Side-chain substitutions in a minibinder against a PRC-barrel protein

The target is a PRC-barrel domain-containing protein from the TACK group of archaea, and the chain used here may be one domain of it. The binder is an 86-residue minibinder.

Target sequence: MARFSVDRLANMPVVTDKGIMLGEIVDLIIDELTGKITYIVVKKAKGSAESFLQKLRHDKEGNALLPYASIKYITEMVVVDEKYLRIQASRST

Starting binder sequence: GPIFLLPTDDGVRIFIDGETFRDDPDGRGFRAALARSGIPADRARVVIIDHEISPERRAALIATARRNGVRNVVVRAPDPDLLPRQ

Predicted structure:
């Protein structure tokens, strides 16, 4: 069983399953009551302009918050479900 | 950094240092990504993301990298143990 460290996850590229580069992981958000990961914090790729990405929640540094549940799989990239994100973005304020 | 090859429904996406290239039938996208890397082909690292692709498609991606002089070609399938369970 492979072990992830926080350092290994940092800077890992985040892409959609349709091939859109979103950026790289810079942090995780954990629900303090459950200890579960709720979001990955993504520094958006330079020049990213995808409308769904703009509609997701962002932190005060401008990083996008992607639901942990949107992750399809991890290799040396984090691959997220683009359909999931587009649905999430349509429901966000 | 490594050059990632992500097979998609409509082609292959090529990523290096946050830049994306789309491969074409004669491999010009891959060659452009390799040139962009600034790393000689014999020292470059190519990572092929093997999620639900056919053995034939996987072999073609490996051949493309090898044809362009890349020796360090790695195939990465998803490992469920790499995703923290909750």
């Amino acid at each position: 069983m492979a072990r992830f460290s926080v350092d290994r996850l940092a800077n890992m590229p985040v892409v959609t399953d349709k091939g859109i580069m979103l950026g790289e992981i810079v942090d995780l958000i954990i629900d303090e009551l459950t200890g579960k990961i709720t979001y990955i914090v993504v520094k958006k790729a330079k020049g990213s302009a995808e409308s769904f990405l703009q509609k997701l929640r962002h932190d005060k540094e401008g990083n996008a918050l992607l639901p942990y549940a949107s992750i399809k799989y991890i290799t040396e990239m984090v691959v997220v479900d683009e359909k999931y994100l587009r649905i999430q973005a349509s429901r966000s304020t | 950094g490594p050059i990632f090859l992500l097979p998609t429904d409509d082609g292959v996406r090529i990523f290096i240092d946050g830049e994306t290239f789309r491969d074409d039938p004669d491999g010009r996208g891959f060659r452009a990504a390799l040139a962009r890397s600034g790393i000689p082909a014999d020292r470059a690292r190519v990572v092929i993301i093997d999620h639900e692709i056919s053995p034939e498609r996987r072999a073609a991606l490996i051949a493309t990298a090898r044809r362009n002089g890349v020796r360090n070609v790695v195939v990465r399938a998803p490992d469920p143990d790499l995703l923290p369970r909750q």

The site has two parts. The binder's strands cover target P13, V15, G19, M21 and the stretch from Y73 to M77, while its C-terminal loop runs past target F4, I37, Y68, I71 and I74. All structures and outcomes here are predictions, with no measured affinities behind them. Each round alters the reference, meaning the best binder so far, and is compared with it.

Round 1. R45N replaces a strand arginine of the binder that forms a salt bridge with target E76. The predicted effect is strongly negative, and the variant cannot be placed reliably on the target. Asparagine is shorter and neutral, so the loss of the charge pair is the likely cause.

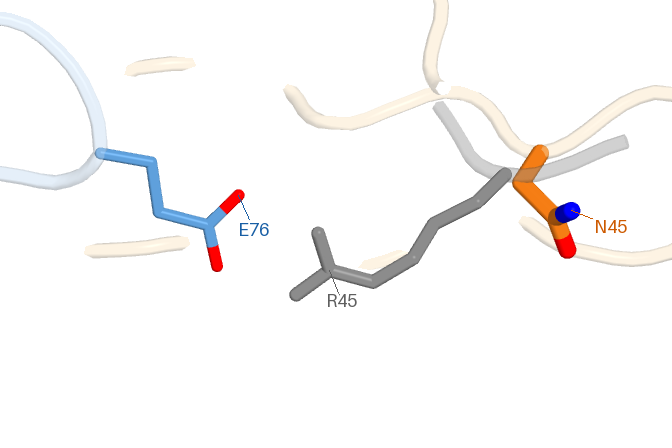
R45N is shown with target E76, with the old side chain in gray, the new one in orange and the target in blue. In every panel, a dashed line is a polar contact in that particular model; the description keeps to bonds found in a majority of the models.

Round 2. V47A shortens a strand residue that also rests against target E76. The ranking is essentially unchanged, and the reference stays. Alanine only grazes E76, and binder P84 loses contact with target I37, so neither contact appears to count for much.

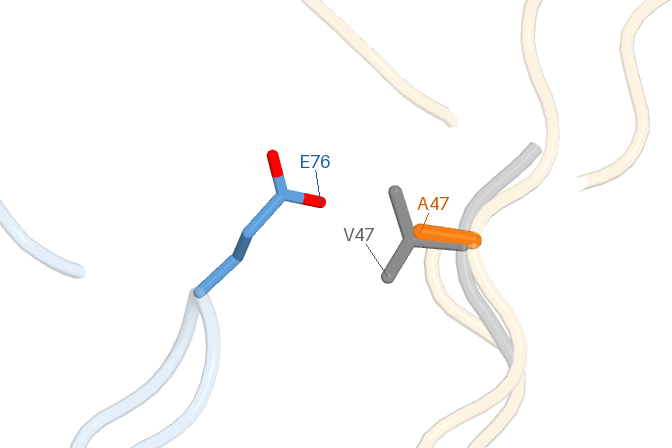
V47A is shown with target E76.

Round 3. R13H exchanges a strand arginine lying against target G19. The variant ranks higher and becomes the reference. Histidine keeps the G19 contact, while binder P84 parts from target I37. The contacts do not explain the gain, though a compact, mostly neutral ring may be more welcome than a positive charge near target K18.

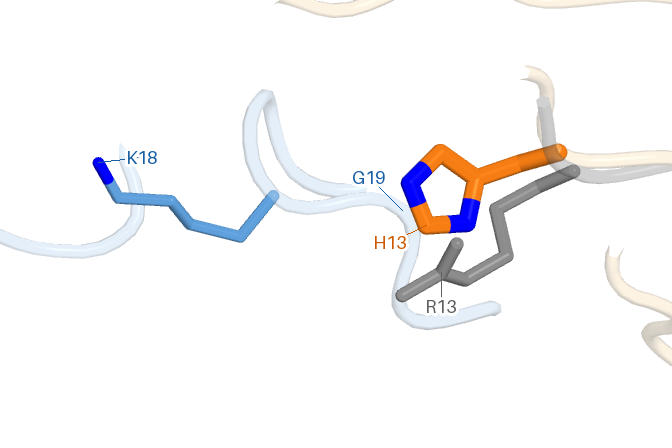
R13H is shown with target K18 and G19.

Round 4. F4A removes a binder ring that lies across target P13, E76 and M77. This design ranks far lower. Alanine merely brushes M77, and binder I49 loses target Y73, although binder L82 gains target R8. The ring probably fills a space that a methyl group leaves open.

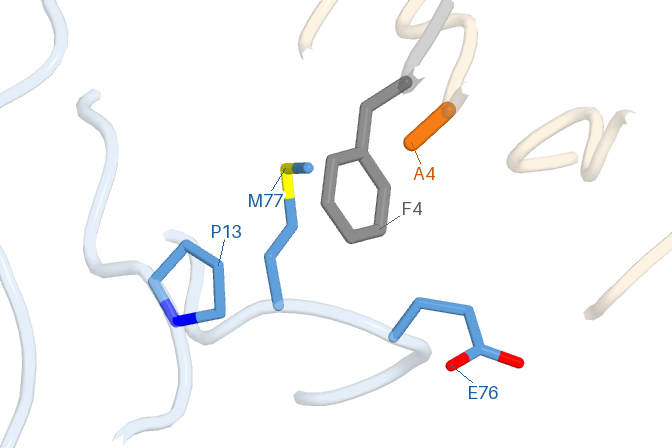
F4A is shown with target P13, E76 and M77.

Round 5. L82M and P84E alter the C-terminal loop together. L82 contacts target I74, while P84 sits against target F4 and makes a backbone hydrogen bond to target Y68. The predicted effect is large and negative, with no dependable model of the complex. Trading a rigid proline for a charge beside aromatic residues could be responsible, but the two substitutions cannot be separated.

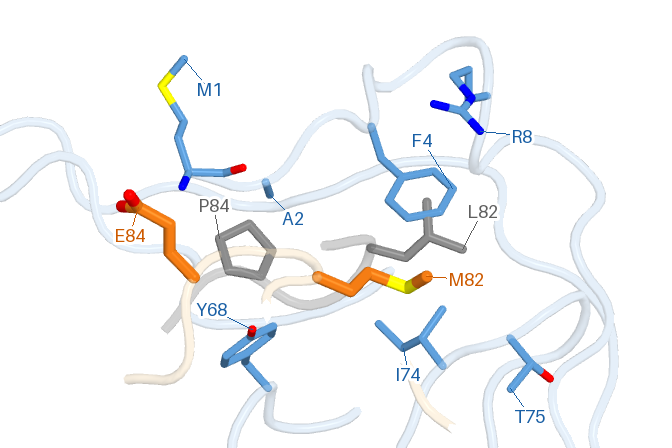
L82M and P84E are shown with target residues including F4, Y68 and I74.

Round 6. I49R changes a strand isoleucine nestled against target Y73, T75 and M77. It ranks much lower, and its position on the target is uncertain. A long, charged side chain is presumably hard to accommodate on this largely nonpolar patch.

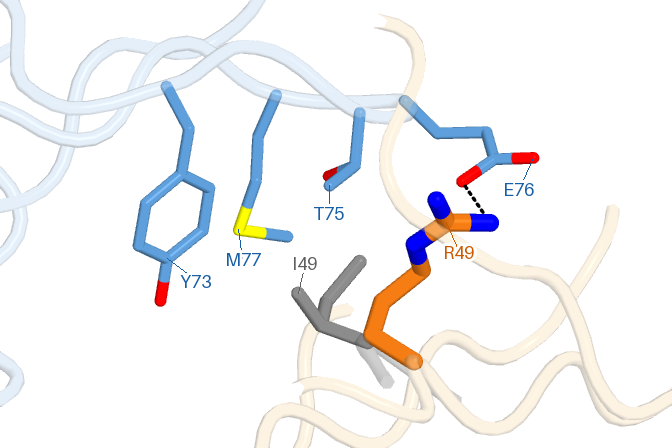
I49R is shown with target Y73, T75, E76 and M77.

Round 7. H13T replaces the histidine now resting on target G19. The predicted effect is sharply negative. Threonine still reaches G19, but binder F4 loses target P13 and binder I49 loses target M77. Removing the positive charge is apparently not enough, and a short, branched residue may seat the sheet less well than either histidine or arginine.

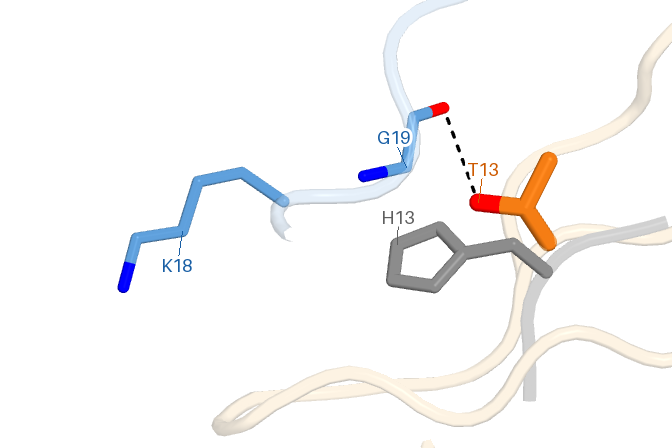
H13T is shown with target K18 and G19.

Round 8. F15T substitutes a strand phenylalanine that covers target V15, G19, M21 and M77. The variant ranks far below the reference and has no trustworthy binding mode. A small polar residue probably leaves this hydrophobic surface uncovered.

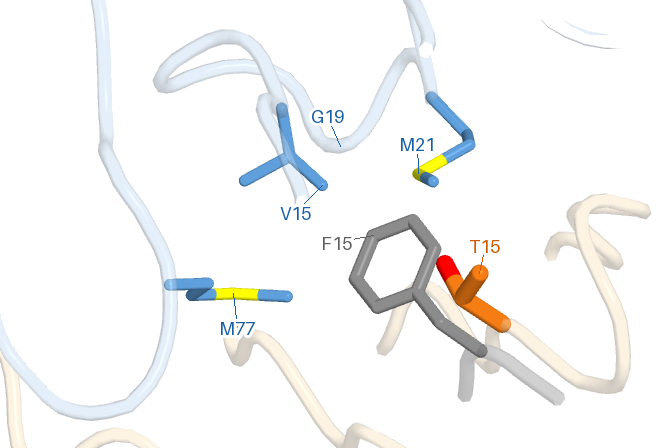
F15T is shown with target V15, G19, M21 and M77.

Round 9. R76H replaces a binder strand arginine that lies along target E76 and forms a salt bridge with it. Here the predicted effect is strongly negative. Histidine keeps contact with E76 but makes a hydrogen bond in place of the bridge. Binder F4 loses target P13, binder L83 trades target I71 for L9, and binder H13 gains target K18. These shifts suggest that the ring fits awkwardly and disturbs distant packing.

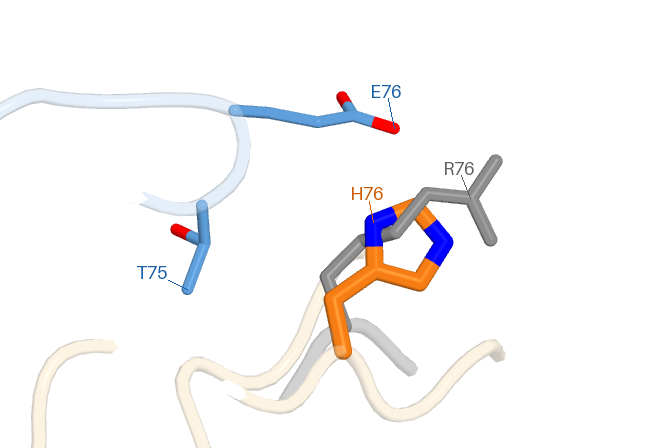
R76H is shown with target T75 and E76.

Round 10. G18E adds a side chain to a loop glycine that scarcely reaches target M21. The design ranks higher, so E18 is carried forward. The glutamate lies against target A45 and hydrogen-bonds to the backbone of target K46, while binder H13 gains target K18 and binder L82 gains target R8. The extended interface seems to outweigh the like charge of nearby target E24.

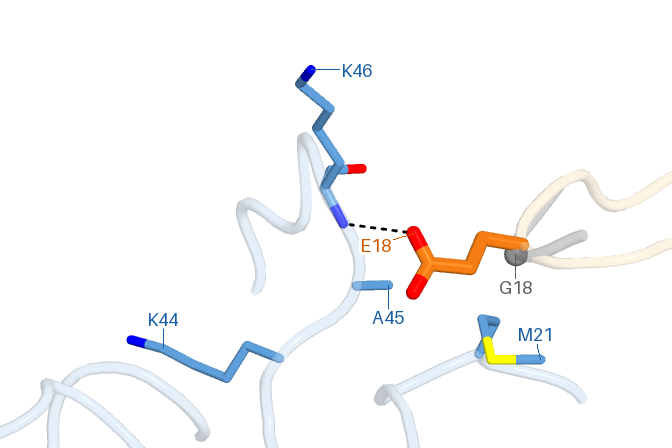
G18E is shown with target M21, K44, A45 and K46.

Round 11. I16L and R76S are made together. Binder I16 is a strand residue with no persistent target contact, whereas R76 holds its salt bridge to target E76. The predicted effect is positive, and both enter the reference. L16 likewise has no lasting contact, while S76 sits against E76 and hydrogen-bonds to its backbone. That bond may help, but this round alone cannot assign the credit.

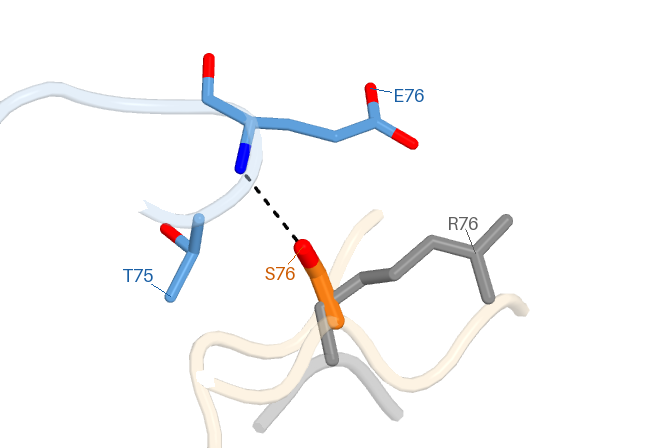
R76S is shown with target T75 and E76.

Round 12. P78F enlarges a loop proline that rests on target Y73 and T75. The result ranks far lower. Phenylalanine only skims target Y73, I74 and T75, binder I49 loses T75, and the backbone hydrogen bond between binder D79 and target I74 disappears. Proline likely holds the loop close to the target strand in a way the bulkier residue cannot.

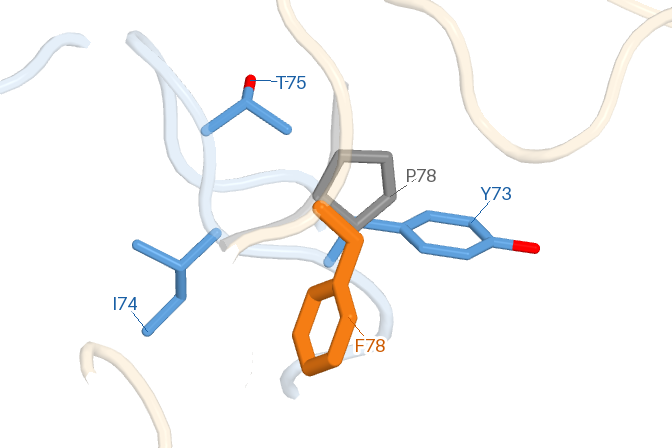
P78F is shown with target Y73, I74 and T75.

Round 13. S76R restores the arginine while retaining L16, replacing the serine bonded to the backbone of target E76. The predicted effect is negative. The salt bridge returns and the backbone bond is lost. This isolates serine as the better residue in this background, perhaps because its short hydroxyl reaches the main chain, a bond neither arginine nor histidine makes.

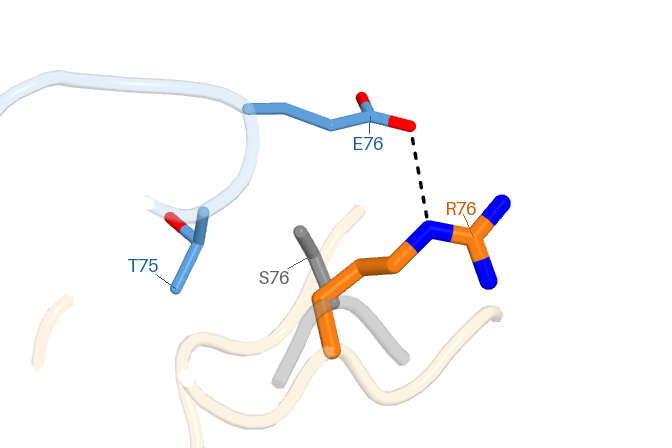
S76R is shown with target T75 and E76.

Round 14. A77V and D81E modify two loop residues, the first in faint contact with target I74 and T75, the second with target A2 and R3. The predicted effect is neutral, and neither is kept. V77 still only grazes I74 and T75, and E81 only R3, which suggests that both positions are peripheral.

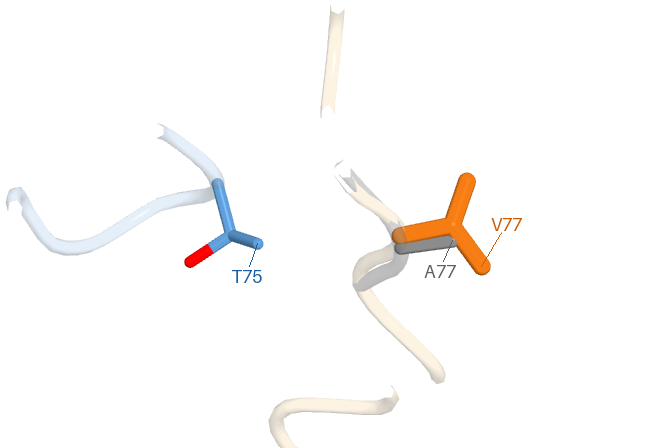
A77V is shown with target T75.

Round 15. F15Q returns to the binder ring over target V15, G19, M21 and M77. The design ranks much lower and cannot be positioned with confidence. Glutamine is longer than threonine, but its polar amide seems no better a replacement for a broad nonpolar face.

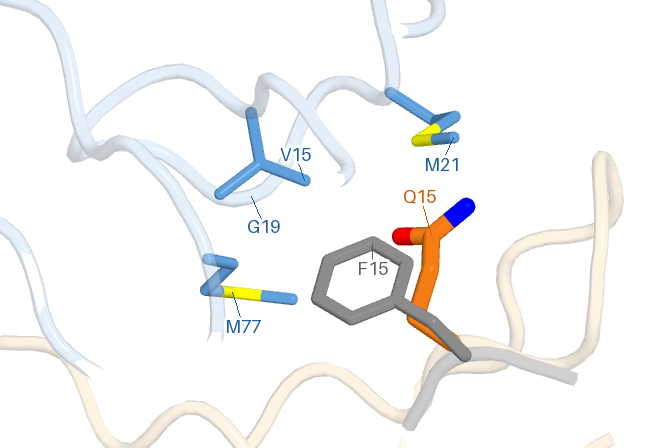
F15Q is shown with target V15, G19, M21 and M77.

Round 16. F15G removes that same ring from target V15, G19, M21 and M77, and H51Y changes a loop histidine touching target Y73. The predicted effect is again large and negative, and no reliable complex emerges. Given the other position 15 variants, the missing ring could account for this, leaving the effect of H51Y unknown.

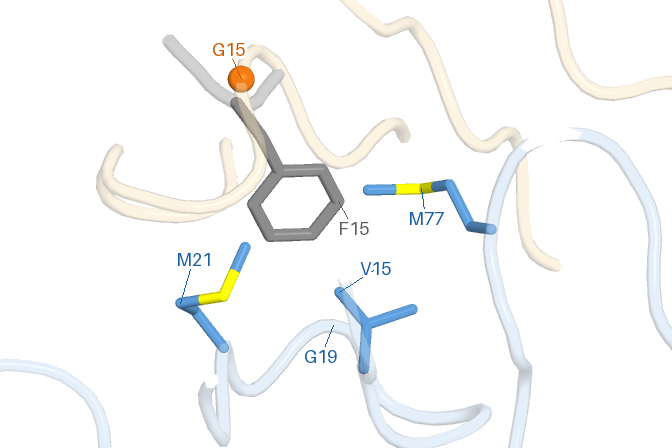
F15G is shown with target V15, G19, M21 and M77, with the variant laid onto the earlier design's pose.

The best design is that of round 11, carrying R13H, I16L, G18E and R76S. It ranks far higher than the starting binder, and its interface is predicted with confidence.

Final binder sequence: GPIFLLPTDDGVHIFLDEETFRDDPDGRGFRAALARSGIPADRARVVIIDHEISPERRAALIATARRNGVRNVVVSAPDPDLLPRQ

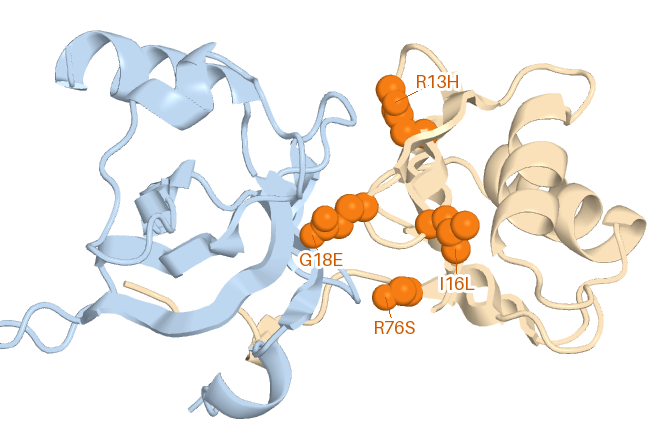
The final complex is shown with the target in pale blue, the binder in pale orange and the side chains that differ from the start as orange spheres.

The predictions favor a nonpolar center around target M77, supplied by aromatic rings at binder positions 4 and 15 and a branched aliphatic residue at 49. At target E76, they favor a salt bridge from binder R45 and a backbone hydrogen bond from binder S76. At the edge, they prefer binder H13 over target K18 and G19, and binder E18 reaching the backbone of target K46. The C-terminal loop appears best served by proline at 78 and by retaining L82 and P84, although those two are tested only as a pair. Binder positions 47, 77 and 81 tolerate the modest changes tried. The predictions argue against shrinking either phenylalanine, placing polar or charged groups in the center, neutralizing R45, or using threonine at 13, histidine at 76 or a bulky ring at 78.